Side-chain swaps in a nanobody modelled against a PNKP phosphatase domain

The target, a polynucleotide kinase PNKP phosphatase domain-containing protein, has the sequence: MIKIKPTAHIYDVDGTLANVDPYLHYVRGSNRDYDAFHEASIDALPNVEVLEMLNNSVSDGHSILVVTSRKEKYRGLTSMWLAKNNIRSHGLFMRADDDNRPDYEVKKDILDKITKLWSVTHAVDDNPNVIKLWEDHSISTTKIGTWDGNKN

The starting binder is a 122-residue nanobody (VHH): QVQLVESGGGLVQAGASLRLSCAASGSIPDDKSIFMGWYRQAPGKQRELVAAIFVLRPFTNYADSVKGRFTISRDRAKNMVYLQMNSLKPEDTAVYYCNFFDQLPFGIPQSWGQGTQVTVSS

Computed backbone of the complex, before any changes:
């Protein structure tokens, strides 16, 4: 019996595929408005360097899995952003609405689901703790940008 | 299974209006994450999303190139989605497609219909 899992590359959204910096003011401080953040982020510019990497992943025959710590209630807005930027994925995996754990714990649980169906060979992410998660699972990783861990 | 059929295209002069129709066969799920979109593909270009409307939210979005000229709307009773296109320009020439978008954790490949041709002459 030959059972071959397709290979996959993982792409993060905020700070990786999407530049959401202009909208972070909605979620800084004590008067956080996540609905406004996600609605405004519909207009976020893509990181063209990361889009090029994603297109190369497709050309090389890998499945594209978008893995984000955005909550499931924002799936529609996130999907619309992906569609606006011609990003076709084989799966969009998100944080459960009641899950407030750190990103790397959320993405660890998502990775456990993903590996049942795909062989993950690369990940693109900006969060050092998530990058460590990928590397701890022997997933080759590209780090995007300089992580700014200072959030209000 | 929902099937979508586009109609209403044609050959028009710059400045004219057209209304495209998208007929849905079957029930569109009442889900806050689902949107209906109009896409277009001009010769030699990638297909682009030009207008979108959520099925359960009062939220629409438009590509910059069509803002103020195009309006997406839904007639729930007739199970129709429309694209009103005013002040048409030659650069609006394309095949127009209607599709819904439902991105589950294990994504489903999109299926495209035949589309409807819009040709705008100068």
């Amino acid at each position: 019996m030959i059972k071959i899992k397709p290979t996959a590359h993982i792409y993060d959204v905020d700070g990786t595929l999407a530049n959401v910096d202009p909208y972070l003011h909605y979620v800084r401080g004590s008067n956080r408005d996540y609905d406004a953040f996600h609605e405004a982020s519909i207009d976020a510019l893509p990181n063209v360097e990361v889009l090029e990497m994603l297109n190369n992943s497709v050309s090389d025959g890998h499945s594209i899995l978008v893995v984000t710590s955005r909550k499931e209630k924002y799936r529609g807005l996130t999907s619309m952003w992906l569609a606006k930027n011609n990003i076709r994925s084989h799966g969009l995996f998100m944080r459960a609405d009641d899950d407030n754990r750190p990103d790397y714990e959320v993405k660890k649980d998502i990775l456990d689901k993903i590996t049942k169906l795909w062989s993950v060979t690369h990940a693109v992410d900006d969060n050092p703790n998530v990058i460590k998660l990928w590397e701890d699972h022997s997933i080759s990783t590209t780090k995007i940008g300089t992580w700014d861990g200072n959030k209000n | 299974q929902v099937q979508l059929v586009e109609s209403g295209g044609g050959l028009v002069q710059a400045g004219a209006s057209l209304r495209l129709s998208c007929a849905a066969s079957g029930s569109i799920p009442d889900d806050k994450s689902i949107f209906m979109g109009w896409y277009r593909q001009a010769p030699g270009k990638q297909r682009e999303l030009v207008a979108a409307i959520f099925v359960l939210r009062p939220f629409t979005n438009y590509a910059d190139s069509v803002k103020g000229r195009f309006t997406i709307s839904r007639d729930r009773a007739k199970n129709m989605v429309y694209l009103q296109m005013n002040s048409l320009k030659p650069e609006d020439t394309a095949v127009y497609y209607c599709n819904f978008f439902d991105q589950l954790p294990f994504g489903i490949p999109q299926s495209w219909g035949q589309g409807t041709q819009v040709t705008v002459s100068s």

The site centres on a helical stretch of the target from Arg75 to Lys84. Glu39, Ile42 and Asp43 lie on another helix, and a loop and strand from Arg88 to Phe93 extend the surface toward Lys113, Leu117 and Trp118. The nanobody's CDR1 and CDR2 lie over the helices, while CDR3 reaches the loop and strand. Numbering is sequential along each chain and follows no antibody scheme. Every structure and outcome here is a computed prediction, and none has been measured. Each mutant is built from, and compared with, the best design so far.

The N61D mutant, changed in CDR2, is predicted to impair binding. The binder's Asn61 rests against the target's Met80 and hydrogen-bonds to its Lys84. Aspartate makes a salt bridge with that lysine, but gives up the methionine contact and brings a negative charge close to the target's Asp43. These costs probably outweigh the new ion pair, and the starting design is retained.

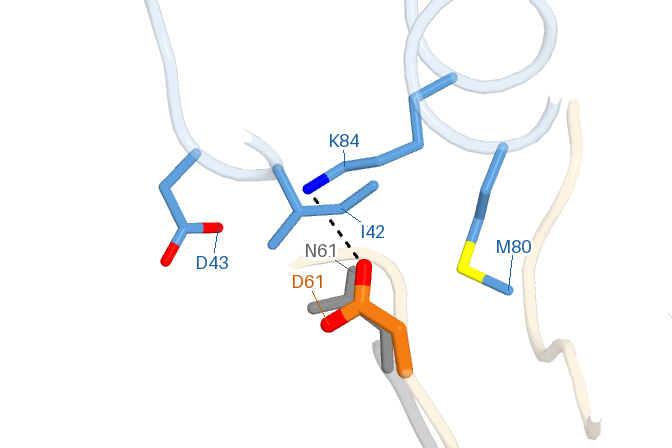
N61D beside the target's Ile42, Asp43, Met80 and Lys84, with the old side chain in gray, the new one in orange and target residues in blue. Each close-up shows one of several predicted models, with close polar atoms joined by dashes; the description keeps to bonds found in a majority of the models.

A52G, also in CDR2, is predicted to be very harmful and is dropped. The methyl group of the binder's Ala52 sits against the target's Met80. With glycine there, the nanobody cannot be placed reliably on the target, so the new contacts are unknown. Losing a small hydrophobic contact and loosening the backbone are both plausible causes.

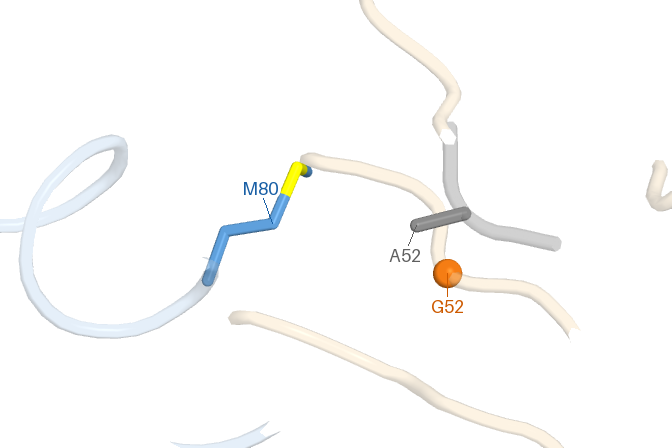
A52G next to the target's Met80.

The CDR2 swap R57L gives a large predicted loss. The binder's Arg57 forms a salt bridge with the target's Glu39, whereas the shorter, uncharged leucine finds no lasting partner. This suggests that the acidic edge of the site calls for a long, positive side chain. Arginine stays.

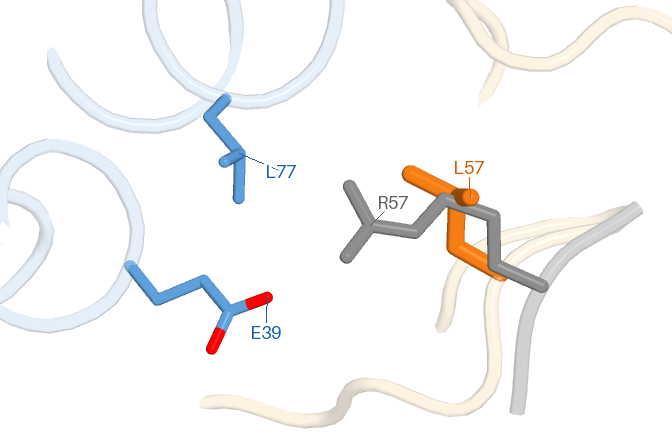
R57L with the target's Glu39 and Leu77.

A mutant combining S33M in CDR1 with F101Y, L104A and G107L in CDR3 is expected to be a much weaker binder. Met33 loses the contact that serine made with the target's Arg75, Tyr101 only grazes the target's Ser79 where phenylalanine lay against it, and Ala104 remains marginal. Leu107 lacks the backbone hydrogen bond between glycine and the target's His90, while the binder's unchanged Gln103 loses its hold on the target's Arg75, Ser89 and Leu92. A bulky residue at 107 may push CDR3 out of place, but no swap can be blamed separately, and none is kept.

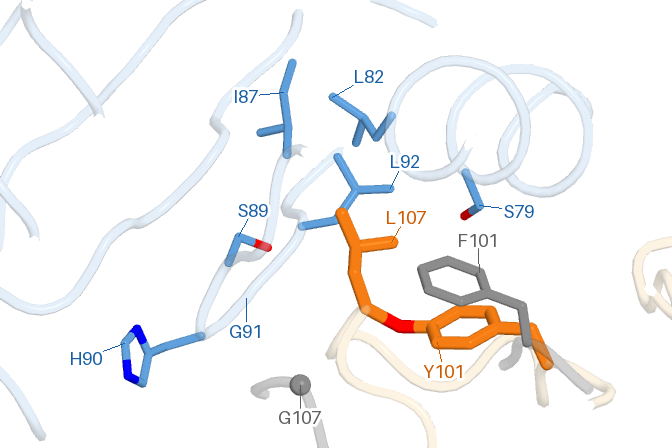
F101Y and G107L near the target's Ser79, Leu82, Ser89, His90 and Leu92.

L104Y in CDR3 is predicted to be harmless, with no clear benefit. The binder's Leu104 only brushes the target's Arg75, Gly91 and Leu92, and tyrosine settles against Arg75. Aromatic rings often pair well with arginine, but this contact appears to add little. The starting sequence remains the best design so far.

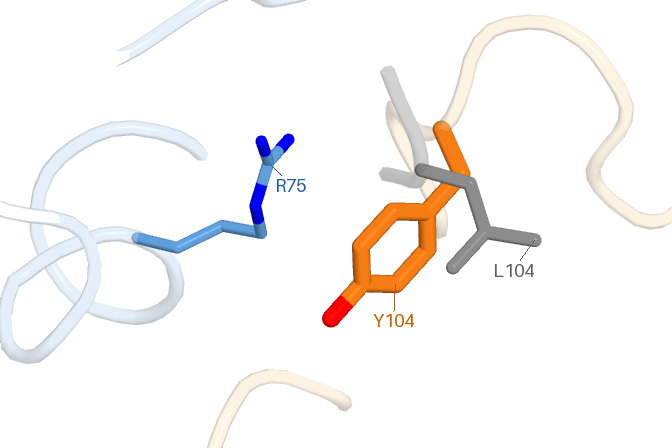
L104Y beside the target's Arg75.

Together, F54L in CDR2 and F101H, Q103E and P105E in CDR3 are predicted to improve binding. Leu54 covers the target's Gly76, Leu77 and Met80 as phenylalanine did, and Glu105 takes over proline's contact with the target's Phe93. His101 touches the target's Ser79 more lightly than its predecessor, and Glu103 loses glutamine's interactions with the target's Arg75, Ser89 and Leu92. These contacts do not explain the gain, and no single swap can take the credit. All four are carried forward.

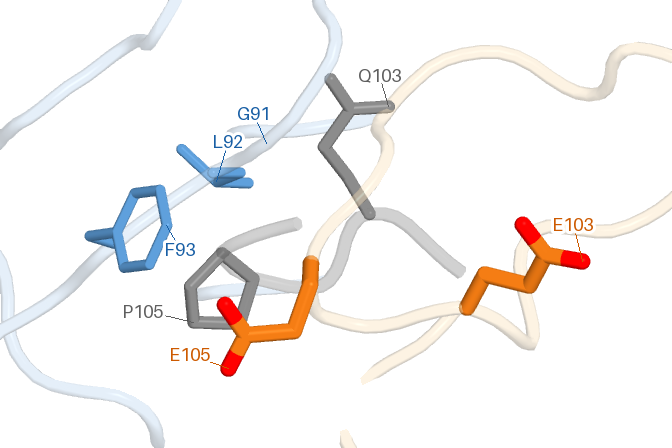
Q103E and P105E near the target's Gly91, Leu92 and Phe93, with the old binder laid onto the new pose.

N61W is predicted to leave binding about the same. In the current design, the binder's Asn61 touches the target's Ile42 and hydrogen-bonds to its Lys84. Tryptophan trades that bond for packing against Ile42, Met80 and Lys84. Elsewhere, the binder's Arg57 gains a salt bridge with the target's Asp35, and its Ser33 leaves the target's Arg75. Position 61 thus seems to accept a large neutral side chain more readily than an acidic one, but the swap is not adopted.

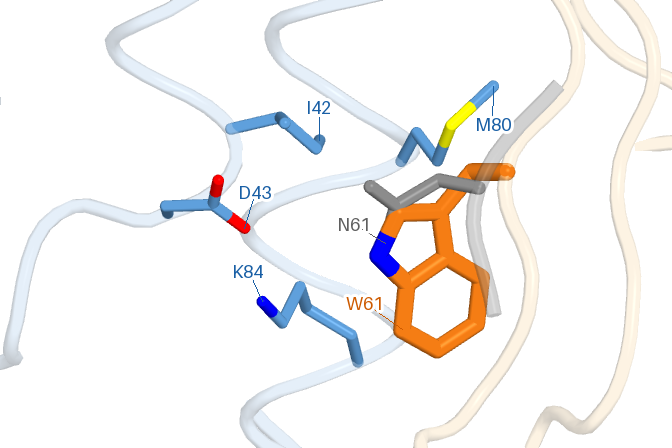
N61W among the target's Ile42, Asp43, Met80 and Lys84.

F35L in CDR1, with H101M and E105H in CDR3, is predicted to destabilize the complex considerably. The binder's Phe35 spans the target's Ser79, Met80 and Ala83, while leucine meets Gly76 and Met80 instead. Met101 makes only glancing contacts, and His105 leaves the target's Phe93 to brush Arg88 and Ser89. The binder's Asn61 also loses its bond to the target's Lys84, and its new contact with Met80 does not rescue the design. Poorer coverage of the helix and a shifted CDR3 may both contribute. The mutant is set aside.

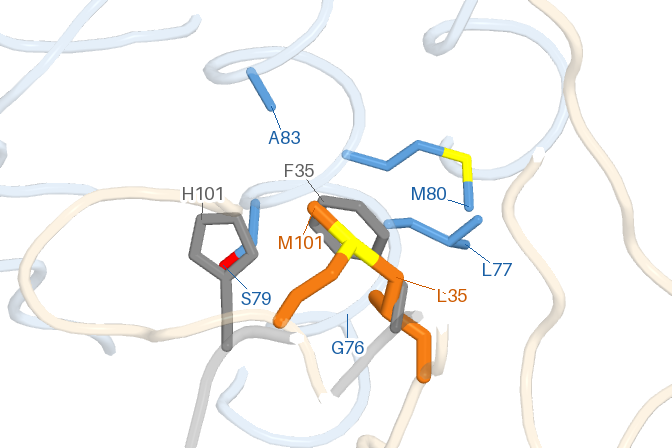
F35L and H101M with the target's Gly76, Leu77, Ser79, Met80 and Ala83.

Combining L54F and F59A in CDR2 with L104I and F106Y in CDR3 brings a large predicted loss. The restored Phe54 makes the same contacts as leucine. The binder's Phe59, however, had covered the target's Glu39, Ile42, Leu77 and Met80, and alanine reaches none of them consistently. Ile104 is out of contact, Tyr106 shifts from the target's His90 to Gly91 and Leu92, and the binder's Lys67 approaches the like-charged Lys84 of the target. Removing the ring at 59 is a likely cause, though it is not tested alone. These swaps are discarded.

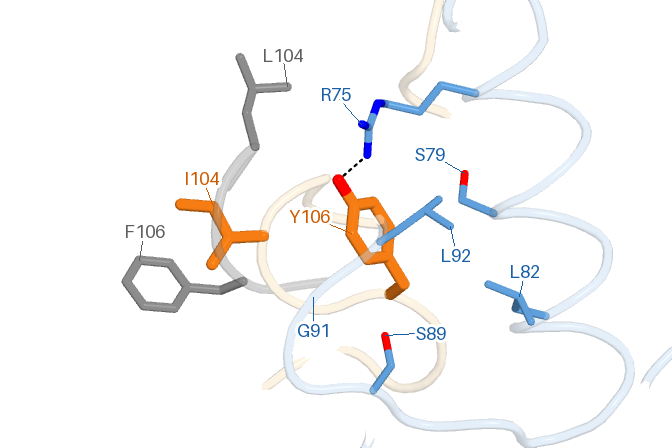
F106Y and L104I near the target's Arg75, Ser79, Leu82, Gly91 and Leu92, with the old binder laid onto the new pose.

The CDR3 swap E105L is predicted to be roughly neutral. Leucine does not maintain glutamate's contact with the target's Phe93, and the binder's Ser33 slips off the target's Arg75. Neither contact appears essential in this background, and a more hydrophobic side chain does not necessarily end up against a nearby ring. Glu105 is retained.

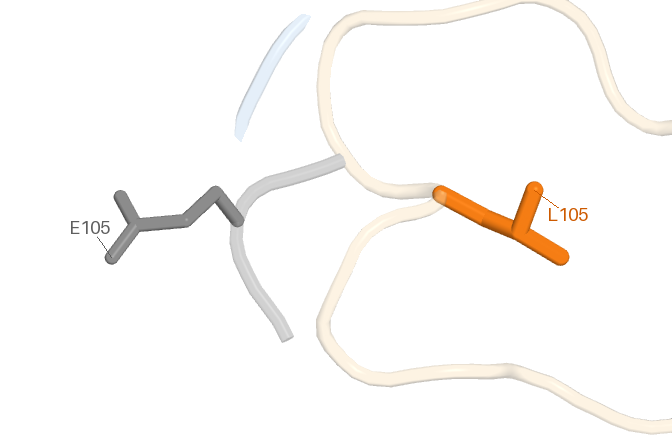
E105L, with the old binder laid onto the new pose and no target residue close enough to be drawn.

L104G is predicted to stabilize the complex. Leucine only skims the target's Arg75 and Leu92, whereas glycine forms a hydrogen bond to Arg75 through its backbone. In the new model, the binder's Glu105 pairs backbone to backbone with the target's Leu92 and forms a salt bridge with Lys113, and the binder's Phe106 lies against the target's Phe93, Leu117 and Trp118. Since tyrosine at 104 offered no advantage, the benefit probably comes from glycine letting the loop's main chain fit more closely. This mutant becomes the best design so far.

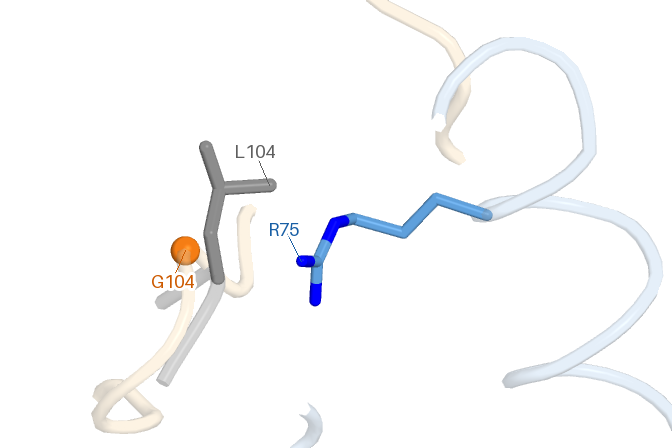
L104G beside the target's Arg75.

S33K and I34P in CDR1, together with A52P in CDR2, are predicted to be harmful. The binder's Ser33 had been hydrogen-bonding to the backbone of the target's Lys73, Arg75 and Gly76. Lysine loses all of this, perhaps because it is long and positive beside an already basic patch. Pro34 loses a faint contact with the target's Gly76, while Pro52 preserves the contact with its Met80. Disruption of CDR1 is a reasonable reading, although the effects cannot be separated. The swaps are not kept.

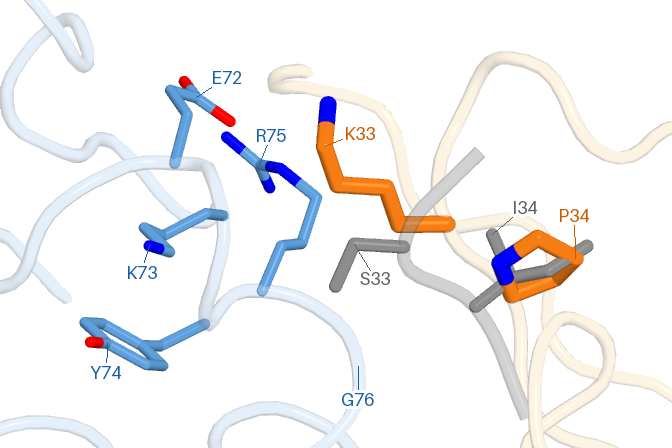
S33K and I34P alongside the target's Glu72, Lys73, Tyr74, Arg75 and Gly76.

The mutant carrying F59Y and N61T in CDR2 and E105G and F106Y in CDR3 is expected to be a far weaker binder. Tyr59 adds a hydrogen bond to the backbone of the target's Glu39 but leaves Ile42, and Thr61 touches the target's Ile42 and Met80 without asparagine's bond to Lys84. Gly105 loses the links to the target's Leu92, Phe93 and Lys113, and Tyr106 moves from the target's Phe93, Leu117 and Trp118 to Arg88. The binder's Ser33 loses bonds as well. Release of the CDR3 tip may account for much of the loss, and the best design so far is unchanged.

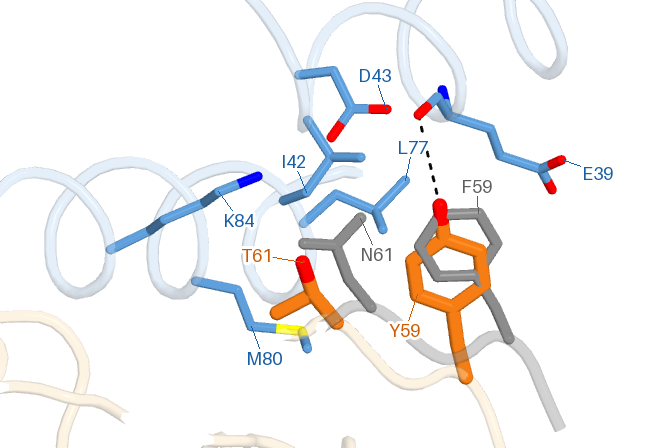
F59Y and N61T with the target's Glu39, Ile42, Asp43, Leu77, Met80 and Lys84.

K32N in CDR1, T60P in CDR2 and P109I in CDR3 together give a predicted gain. None of the old residues has a consistent target contact. Asn32 now hydrogen-bonds to the backbone of the target's Glu72 and pairs its own backbone with Gly76, while the neighbouring Ser33 gives up its bonds to the target's Lys73 and Arg75. Pro60 lightly touches the target's Met80, and Ile109 stays out of contact. The binder's Lys67 gains a salt bridge with the target's Asp43, though it also nears Lys84. Asn32 offers the most direct explanation, but its share is not isolated. All three swaps are carried forward.

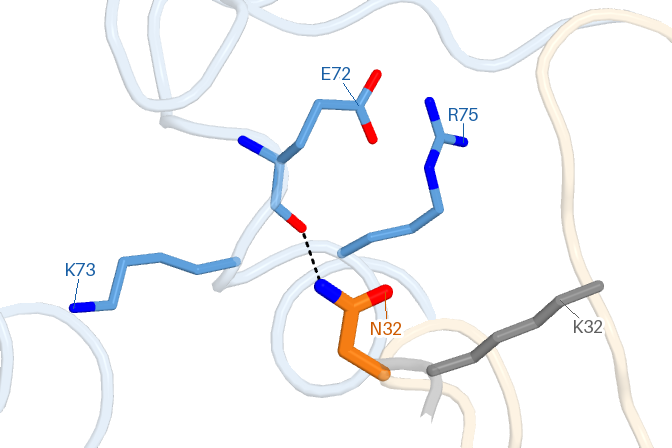
K32N near the target's Glu72, Lys73 and Arg75.

S33Q and F35T in CDR1, with F59Y in CDR2, are predicted to impair binding. Gln33 keeps serine's contact with the target's Arg75, but Thr35 reaches only Met80, leaving the target's Ser79 and Ala83. Tyr59 again gains a bond to the backbone of the target's Glu39 while losing Ile42. In CDR3, Ile108 leaves the target's Arg88 and Phe106 picks up its Lys113. Reduced packing over the helices plausibly outweighs the additions, and the mutant is dropped.

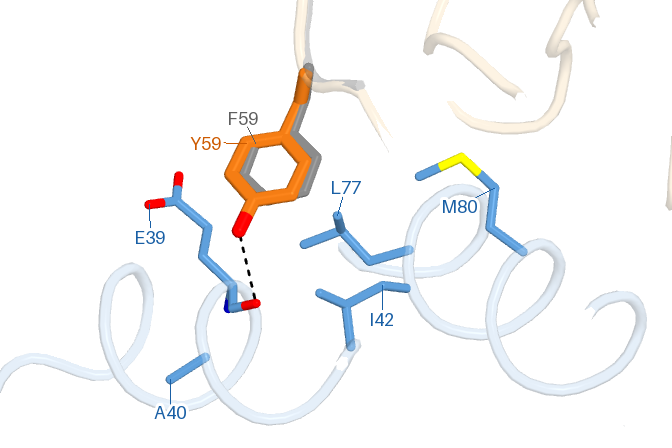
F59Y with the target's Glu39, Ala40, Ile42, Leu77 and Met80.

The best design overall carries K32N, F54L, T60P, F101H, Q103E, L104G, P105E and P109I. It is expected to be a much stronger binder than the starting nanobody, and its interface is modelled with confidence. Its sequence is: QVQLVESGGGLVQAGASLRLSCAASGSIPDDNSIFMGWYRQAPGKQRELVAAILVLRPFPNYADSVKGRFTISRDRAKNMVYLQMNSLKPEDTAVYYCNFHDEGEFGIIQSWGQGTQVTVSS

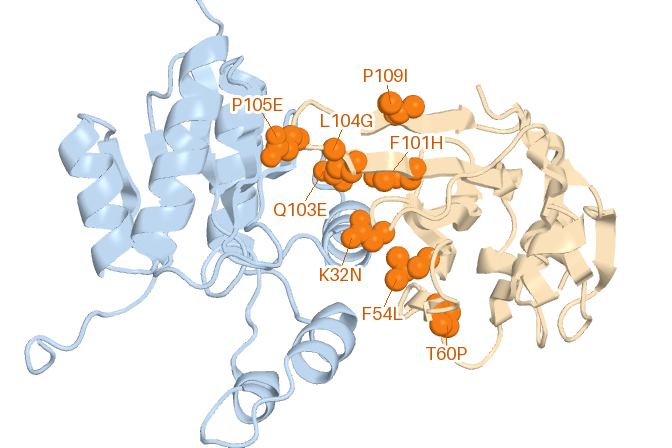
The whole final complex, with the target in pale blue, the binder in pale orange and side chains that differ from the start as orange spheres.

The predictions favor a hydrophobic cover over the target's Leu77, Met80, Ala83 and Ile42, supplied by the binder's Phe35, Leu49, Ala52, Leu54 and Phe59. Position 54 makes the same contacts with leucine or phenylalanine. Glycine at 52 is strongly disfavored, and every mutant that replaces Phe35 or Phe59 is a predicted loss, though always alongside other swaps. At the acidic edge, the models favor arginine at binder position 57 to meet the target's Glu39, and a neutral residue at 61, where aspartate comes too near the target's Asp43.

The rest of the favored interface depends on close polar contacts. The binder's Asn32 and Ser33 sit against the target's stretch from Glu72 to Gly76, and mutants with longer side chains at 33 all fare worse. In CDR3, His101 and Glu103 hydrogen-bond to the target's Ser79 in the final model, while Gly104, Glu105 and Gly107 pair with the target's backbone at Leu92 and His90. Glu105 also meets the target's Lys113, and Phe106 rests on its Phe93, Leu117 and Trp118. The predictions therefore favor glycine at 104 and, less certainly, keeping Gly107 and Phe106, and they caution against trading established packing for an extra hydrogen bond or salt bridge.